Q: What is the target, and where does the binder sit?

A: It is an ANTAR domain-containing protein from Phyllobacteriaceae. The site is mostly helices and loops, mixing nonpolar patches with charged side chains. All structures and binding effects here are computed, and none has been tested experimentally.

Q: The target sequence is: MITQAIPNFSNKTALIIHKTDGNVDALLSQLRRFNIESVCQWPPRAKDFAPVDIVFFDVDNGFDGMFPWSQAPIPLIAIIGSETPGRLAWAISQNPSAYLTTPIGSKGVFQALVTAFHNHTDRADLQREVADLRERLRCRPLVVHTILRIMSILAIDEDAAFRLIRDESMRRRVSVEACCQELEAQADSFLSTIPELSRSIARK

The starting binder, a nanobody, is: QVQLQESGGGLVQAGGSLRLSCAASGNTFGIFFMGWYRQAPGKEREFVAGILEGEPNYADSVKGRFTISRDNAKNTVYLQMNSLKPEDTAVYYCAARQDGRFDRYWGQGTQVTVSS

A model of the two together, with the target as the first chain:
């Protein structure tokens, strides 16, 4: 069973991109209960985003370019009053991590926070995994080159050469691909960074 | 996960300059913010300067005197501090934020002391 942690939001900072009204007042009251420092700002300015951990934004009056990024690196929570197709389509295009429907009351805000953090974290973790896999594919020719060099130096087969690289990558706590990049970048010190290779050469 | 190593602090006379650097190492994919905070004795830690998605931002107290820059290839951020004042005396902490992580990473801090 996988246990999901509910994050501690205490001492986090929220930016509320919305004109002050009764819904914002209710949101501020709920965020204060969770010990989340909040600033309400309309319209947004790029500098307002630097110190914040969470963004709530007005869908009804939202506009293209209101964020300083193309893909938010922190959770976005969309505040929806009108559920017209156009406003919903625009909201979805901003890729929010959660939604919060007006009127805002004592329920829903904490659930929106937990949902936004969870969804944002899952999305970011998947993107990181995809980026890592793509980098490993890009580095395949380098890995082959390094294997061939070790095979030549030690007169051993492909499987043995790969095991040496894998063992070294585990010692360095890096991927096999990163290990090969380091070894090839330091060609004149290459032999001294793999213990089996160094020991083999020393015996000869 | 992400380790931050500051360097460049020290003692300098008022009006002088220092350049701080902070290198990020470890699992650095997705770092979208790197910057500097400072904490003077008896005061709360305060924001100094940071780069959010390539855009530099400065606290009002240092605008025009400090310049922040980042070398993305090295995951290193630099803070050029000019026209230093005794009020700038503090421990300067490097901070980083990573996509998908809620808490900031902090360095151990480097002391900057500005004598009159």
């Amino acid at each position: 069973m996988i246990t999901q942690a509910i994050p501690n939001f205490s001492n986090k900072t929220a930016l509320i991109i919305h004109k002050t009204d009764g819904n914002v007042d209710a949101l501020l009251s709920q965020l204060r209960r969770f010990n989340i420092e909040s600033v309400c700002q309309w319209p947004p300015r790029a500098k307002d985003f630097a110190p914040v951990d969470i963004v709530f934004f007005d869908v009804d009056n939202g506009f293209d370019g209101m964020f300083p990024w193309s893909q938010a690196p922190i959770p976005l929570i969309a505040i929806i009053g009108s559920e017209t197709p156009g406003r919903l389509a625009w909201a979805i295009s901003q890729n929010p991590s959660a939604y919060l429907t007006t009127p805002i009351g004592s329920k829903g805000v904490f659930q929106a926070l937990v949902t936004a953090f969870h969804n944002h974290t899952d999305r970011a973790d998947l993107q990181r995994e995809v980026a890592d896999l793509r980098e490993r594919l890009r580095c395949r020719p380098l890995v082959v080159h390094t294997i061939l060099r070790i095979m030549s130096i030690l007169a051993i087969d492909e499987d043995a050469a790969f095991r040496l690289i894998r063992d070294e990558s585990m010692r360095r706590r890096v991927s096999v691909e990163a290990c090969c990049q380091e070894l090839e970048a330091q060609a004149d010190s290459f032999l001294s960074t793999i213990p089996e290779l160094s020991r083999s050469i020393a015996r000869k | 996960q992400v380790q931050l190593q500051e360097s460049g602090g020290g003692l300098v006379q008022a009006g002088g300059s220092l350049r701080l650097s902070c290198a990020a190492s470890g699992n650095t994919f997705g770092i979208f913010f790197m910057g500097w905070y400072r904490q003077a004795p008896g005061k709360e830690r305060e924001f100094v300067a940071g780069i959010l998605e390539g855009e530099p931002n400065y606290a009002d107290s240092v605008k025009g005197r400090f310049t922040i820059s980042r070398d993305n290839a090295k995951n290193t951020v630099y803070l050029q501090m000019n026209s230093l004042k005794p009020e700038d005396t503090a421990v300067y902490y490097c901070a980083a934020r990573q996509d998908g992580r809620f808490d900031r990473y902090w360095g151990q801090g480097t002391q900057v002391t500005v004598s009159s």

Numbering runs sequentially along each chain. What does F29D+F102W do to the binder?

A: F29, in the binding loop CDR1, touches target R128 and A131, while F102, in CDR3, sits against target F9, K12, I54 and F117. The mutant is predicted to weaken binding. It has no reliable placement on the target; aspartate may sacrifice nonpolar contact, or tryptophan may be too bulky. The start remains the incumbent, the best design so far, on which each mutant is built.

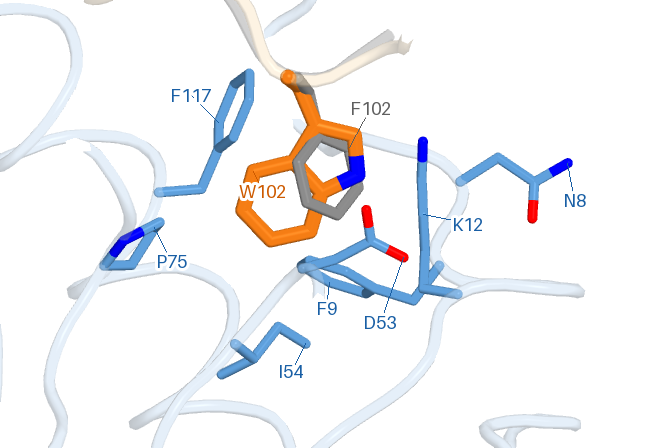
F102W is shown near target F9, K12 and F117, with the old side chain gray, the new one orange and target residues blue. Only one of the repeated predictions is pictured each time, with dashes for its possible hydrogen bonds; some don't hold up in repeat predictions, and the text doesn't count them.

Q: What about F33M+R97F?

A: Binder F33 only grazes target A50, whereas R97 hydrogen-bonds to the target's V52 backbone and forms a salt bridge with its D53. Predicted affinity falls. The complex is uncertain, but a phenyl ring cannot supply either of arginine's polar interactions, a plausible cost.

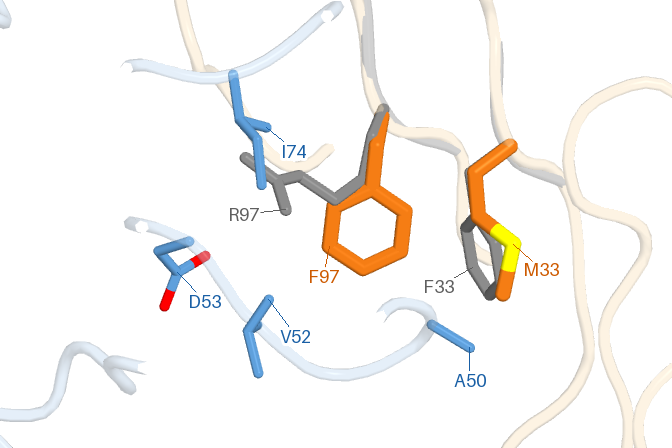
F33M+R97F is overlaid on the incumbent's pose beside target A50, V52 and D53.

Q: And F32Y+F102I?

A: Binder F32 rests on target P73 and I74, and F102 occupies the patch around target F117. This mutant comes out behind in the prediction, without a dependable pose. The added hydroxyl may suit its nonpolar neighbors poorly, or isoleucine may cover less surface than a ring.

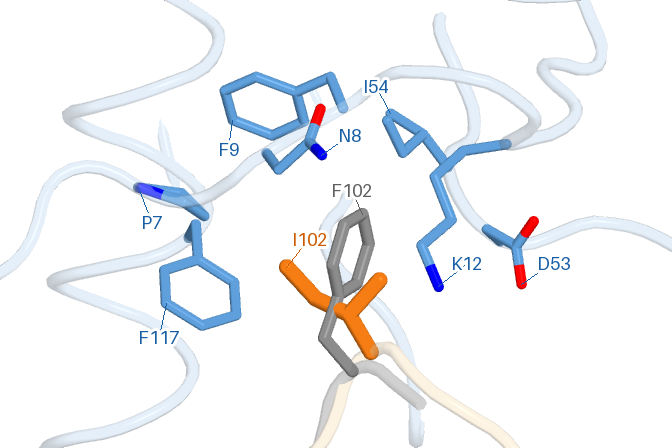
F102I is overlaid on the incumbent's pose near target F9, K12, I54 and F117.

Q: How does F102W+R104L fare?

A: Besides that same ring, it replaces R104, which hydrogen-bonds to the target's P51 backbone and pairs with its D53. The combination is predicted to be deleterious. No trustworthy contacts emerge, though leucine necessarily gives up the charge pairing. Both mutants carrying W102 trail, but neither isolates it.

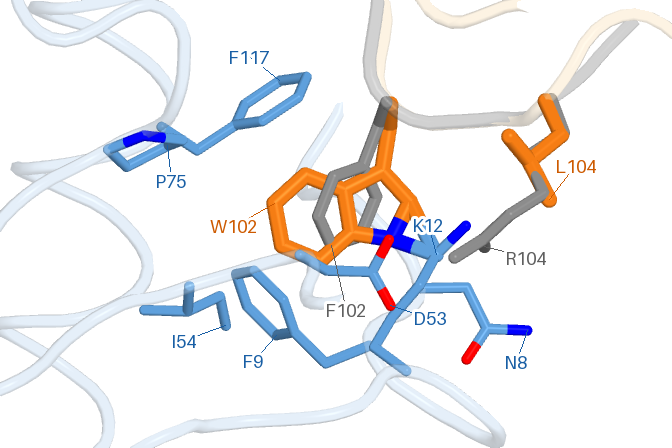
F102W+R104L appears with target K12, D53, P75 and F117.

Q: What happens with F32V+R101K?

A: F32 covers target P73 and I74; binder R101 pairs with target D125 but lies near the similarly charged target R128. The mutant is inferior by the score, and its placement is unresolved. Both replacements are shorter and might fail to reach their partners.

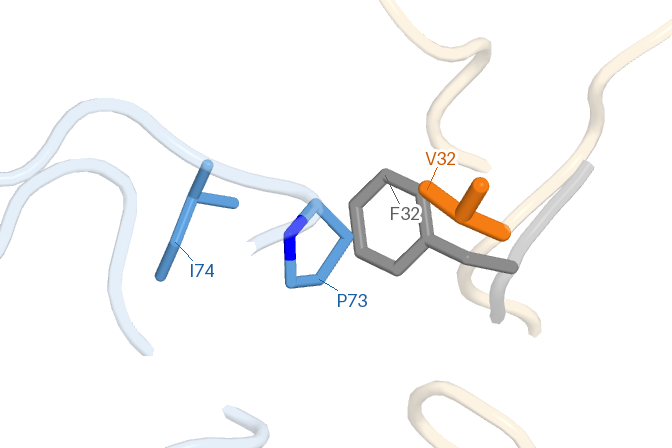
F32V is shown beside target P73 and I74.

Q: What about F29Y+L52F?

A: F29 lies against target R128 and A131, and L52, in CDR2, touches target F49. Predicted affinity rises sharply, making this the incumbent. Y29 keeps the old contacts, adds target Q127 and makes a backbone hydrogen bond with R128. F52 spans target F49, A50 and W69. Elsewhere, binder D99 gains contact with target A124, while R104 loses its bond to target P51. A broader ring probably suits the aromatic patch, though either edit could drive the gain.

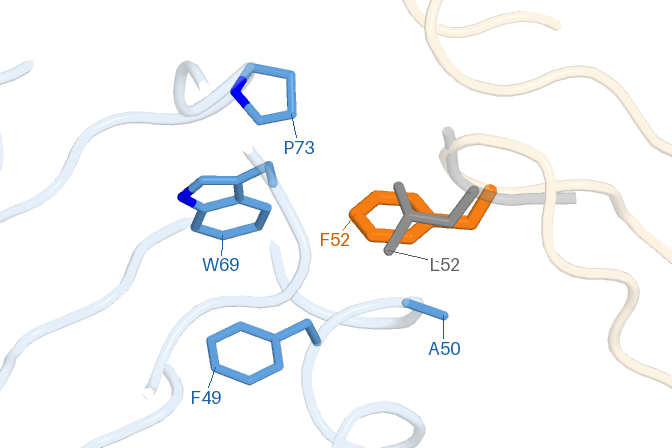
L52F is shown among target F49, A50, W69 and P73.

Q: With Y29 and F52 carried forward, what does F52M+R104N do?

A: F52 lies on that aromatic patch, and R104 pairs with target D53, close to the positive target K12. This is predicted to weaken binding greatly. The model settles on no convincing arrangement; losing the flat ring, the salt bridge or both could be responsible.

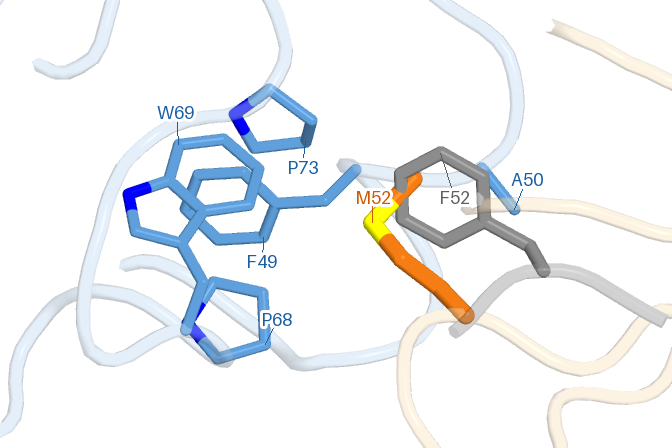
F52M appears beside target F49, A50, P68 and W69.

Q: And N57M+F102E?

A: Binder N57 just brushes target A50. F102 now touches target P7, F9, K12 and F117, with a backbone hydrogen bond to K12. The mutant comes out far behind in the prediction. M57 reaches target A46, K47 and A50. E102 still touches F117 and pairs with K12, but binder D103 loses its own bridge to that lysine. The likely problem is that one salt bridge merely replaces another while the ring's nonpolar coverage is lost.

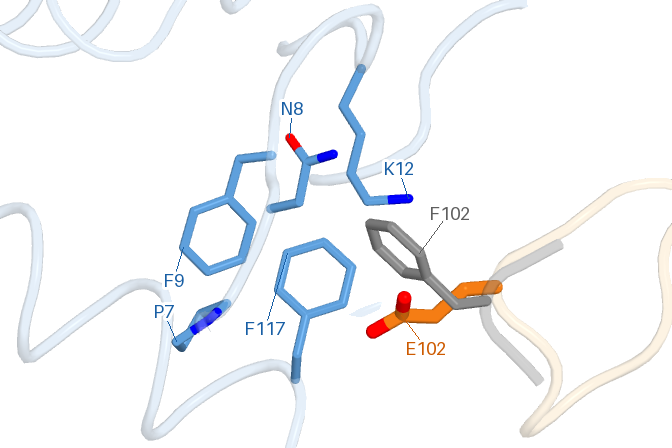
F102E is shown with target P7, F9, K12 and F117.

Q: How about F52Y+R104H?

A: F52 contacts target F49, A50 and W69, and R104 bridges to target D53. Predicted affinity falls steeply, and the pose is unreliable. Histidine is shorter than arginine and mostly uncharged, so it probably replaces the bridge poorly; tyrosine's hydroxyl may also interfere.

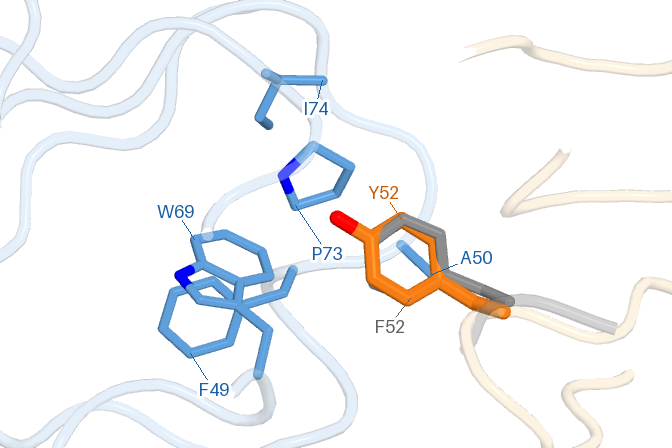
F52Y appears near target F49, W69, P73 and I74.

Q: What does F52Y+D103Y give?

A: The same ring edit now accompanies replacement of D103, the binder's salt-bridge partner for target K12. It is far inferior by the score, again with no dependable structure. Burying a hydroxyl at 52 may be costly, but both Y52 mutants also remove a charge pair, so the cause stays open.

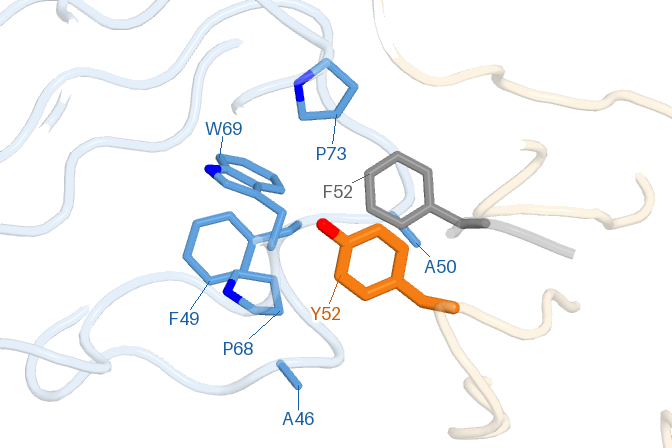
F52Y is drawn with target A46, F49, P68 and W69.

Q: And N57S+R97L?

A: N57 has only glancing contact with target A50, while R97 holds the target's V52 backbone and D53. The pair is predicted to be strongly deleterious. New contacts cannot be assigned, but leucine, like phenylalanine earlier, lacks arginine's hydrogen-bond donors, which may explain both results.

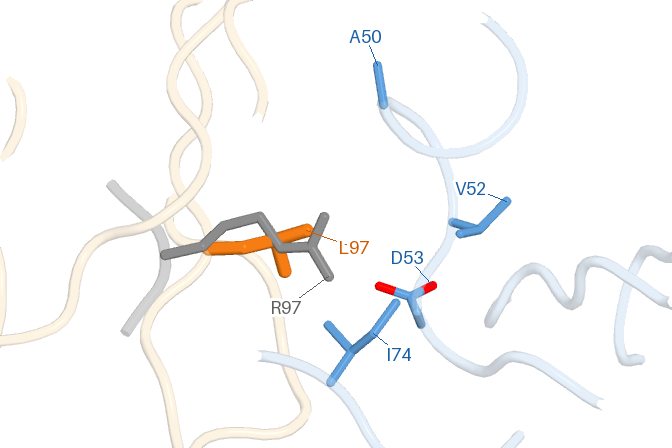
R97L is shown near target A50, V52, D53 and I74.

Q: What happens with E55T+N57D?

A: Binder E55 has no persistent target contact, and N57 skims target A50. The mutant is predicted to strengthen binding greatly and becomes the incumbent. T55 meets target P68. D57 nestles against target R45, A46 and K47, forming a salt bridge with R45 and hydrogen bonds to the A46 and K47 backbone. Binder F33, F47 and F52 gain contacts with target A50, K47 and A46, respectively. Meanwhile, binder D99 leaves target A124, and R101 loses both its bridge to target D125 and its closeness to target R128.

A short carboxylate seems well suited to a spot offering positive charge beside backbone NH groups, although its contribution cannot be separated from that of T55.

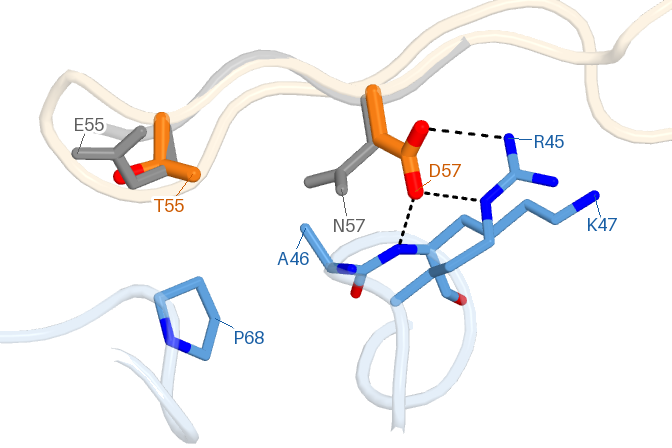
E55T+N57D is shown with target R45, A46, K47 and P68, the previous binder overlaid on the new pose.

Q: Keeping T55 and D57 too, what about F52L+D99M?

A: F52 now touches target A46, F49, A50, P68 and W69. Binder D99 touches target P73, hydrogen-bonds to H120 and pairs with R123. Predicted affinity drops sharply. The pose shifts, with L52 retaining only F49 and A50. M99 touches target P73 and A124 and makes a backbone hydrogen bond with R128, but loses aspartate's polar links. Binder F33 and F47 also disengage. New interactions, including the restored bridge from R101 to target D125, apparently cannot compensate.

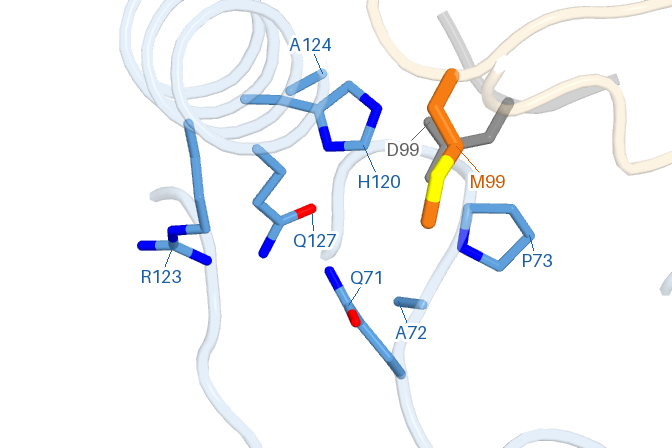
D99M appears among target P73, H120, R123 and A124.

Q: And F52I+D99L?

A: These replace the same ring on the target's aromatic patch and the same acid beside target H120 and R123. The mutant is markedly inferior by the score. I52 touches only target A50, L99 makes the contacts M99 did, and binder K63 comes near the like-charged target K47. Together, these mutants suggest that aliphatic side chains substitute poorly for the ring, the acid or both.

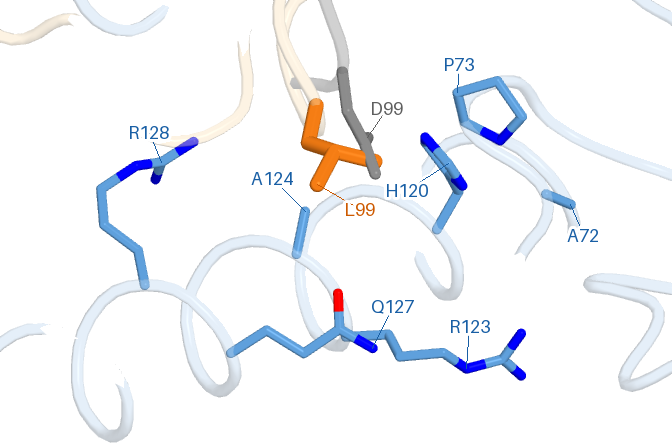
D99L is drawn beside target P73, H120, R123 and R128.

Q: How does F33L+R104K fare?

A: In the incumbent, F33 leans on target A50, and R104 engages both the target's P51 backbone and D53. The prediction puts this mutant far behind. L33 scarcely reaches A50, and K104 has no lasting target contact. Contacts elsewhere rearrange, with binder D103 regaining target K12 and F47 losing target K47. Charge alone may be insufficient at 104, where arginine offers more reach and hydrogen bonding, though the edit at 33 could contribute.

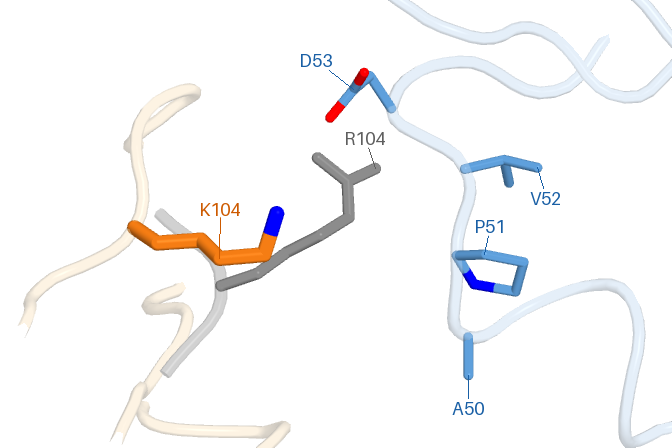
R104K is shown with target A50, P51, V52 and D53.

Q: What about E53R+Y58E?

A: Binder E53 touches target W69 and hydrogen-bonds to the side chain and backbone of S70; binder Y58 makes a backbone hydrogen bond with target R45. Binding is predicted to weaken greatly, and no reliable pose emerges. Arginine probably cannot reproduce glutamate's hydrogen bonds. The backbone contact at 58 says little about that edit's effect.

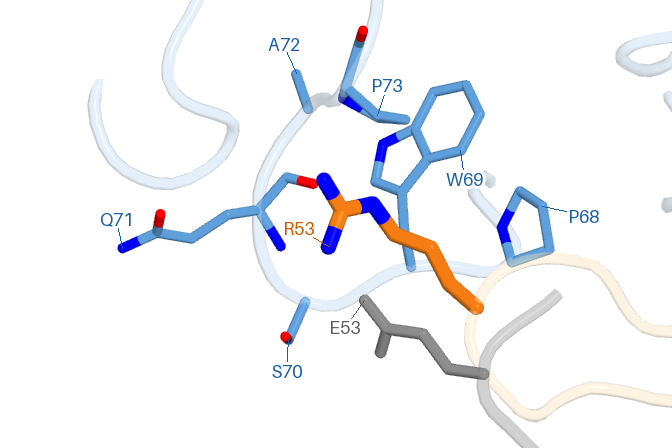
E53R is overlaid on the incumbent's pose near target W69, S70 and Q71.

Q: And F52M+F102N?

A: F52 covers the patch around target F49 and W69, while F102 now rests against target D53, P75 and F117. This mutant comes out behind in the prediction. M52 keeps the ring's partners except target A46, and N102 trades packing for a hydrogen bond to D53. Binder E53 loses its bonds to target S70, and D57 its packing against target R45. Flexible methionine may partly imitate the ring, while asparagine probably leaves nonpolar surface uncovered.

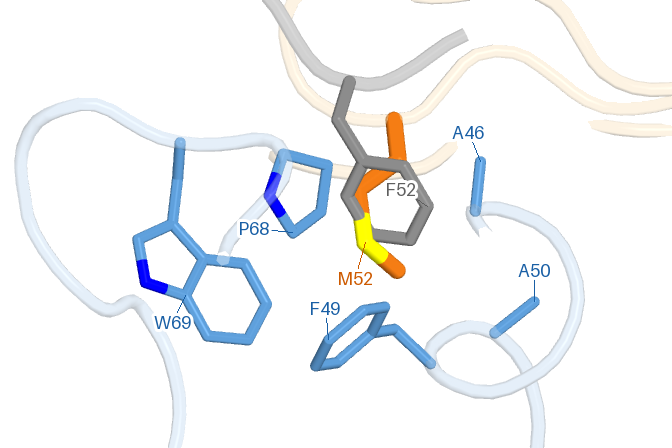
F52M appears with target A46, F49, A50, P68 and W69.

Q: Which design is best overall?

A: The one carrying F29Y+L52F+E55T+N57D is far superior to the start by the score, and its interface is confidently predicted.

Its sequence is: QVQLQESGGGLVQAGGSLRLSCAASGNTYGIFFMGWYRQAPGKEREFVAGIFEGTPDYADSVKGRFTISRDNAKNTVYLQMNSLKPEDTAVYYCAARQDGRFDRYWGQGTQVTVSS

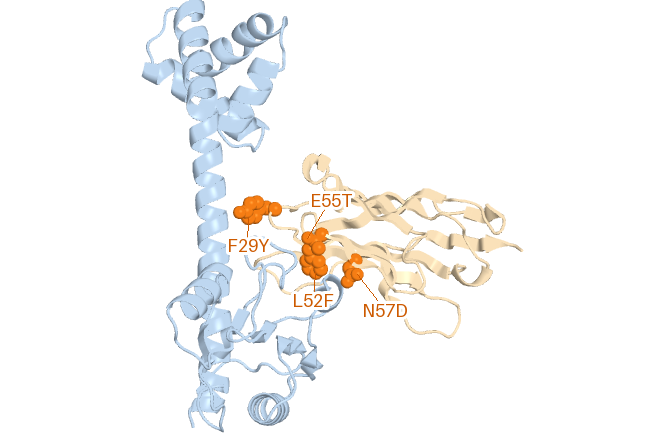
The whole final complex shows the target in pale blue and the binder in pale orange, with the F29Y+L52F+E55T+N57D side chains as orange spheres.

Q: What does this target want from a binder?

A: Since the edits come in pairs, individual preferences are inferences. In CDR2, the predictions favor phenylalanine at 52 against target F49 and W69, glutamate at 53 for target S70, threonine at 55 beside target P68, and aspartate at 57 for target R45 and the adjoining backbone. Binder Y58 and framework D60 also engage R45.

In CDR1, they favor aromatic rings: Y29 against target R128 and A131, F32 against target P73 and I74, and F33 against target A50. In CDR3, they favor arginines at 97 and 104 along the target's A50 to D53 stretch, aspartate at 99 for target H120 and R123, and phenylalanine at 102 near target F117.

They disfavor mutants that replace the phenylalanines at 52 or 102, turn charged anchors nonpolar, or reverse the charge at binder 53. Even conservative swaps, such as lysine for R104, appear in mutants with much lower predicted affinity. The modeled gains come from keeping those anchors while extending contact at positions that make little.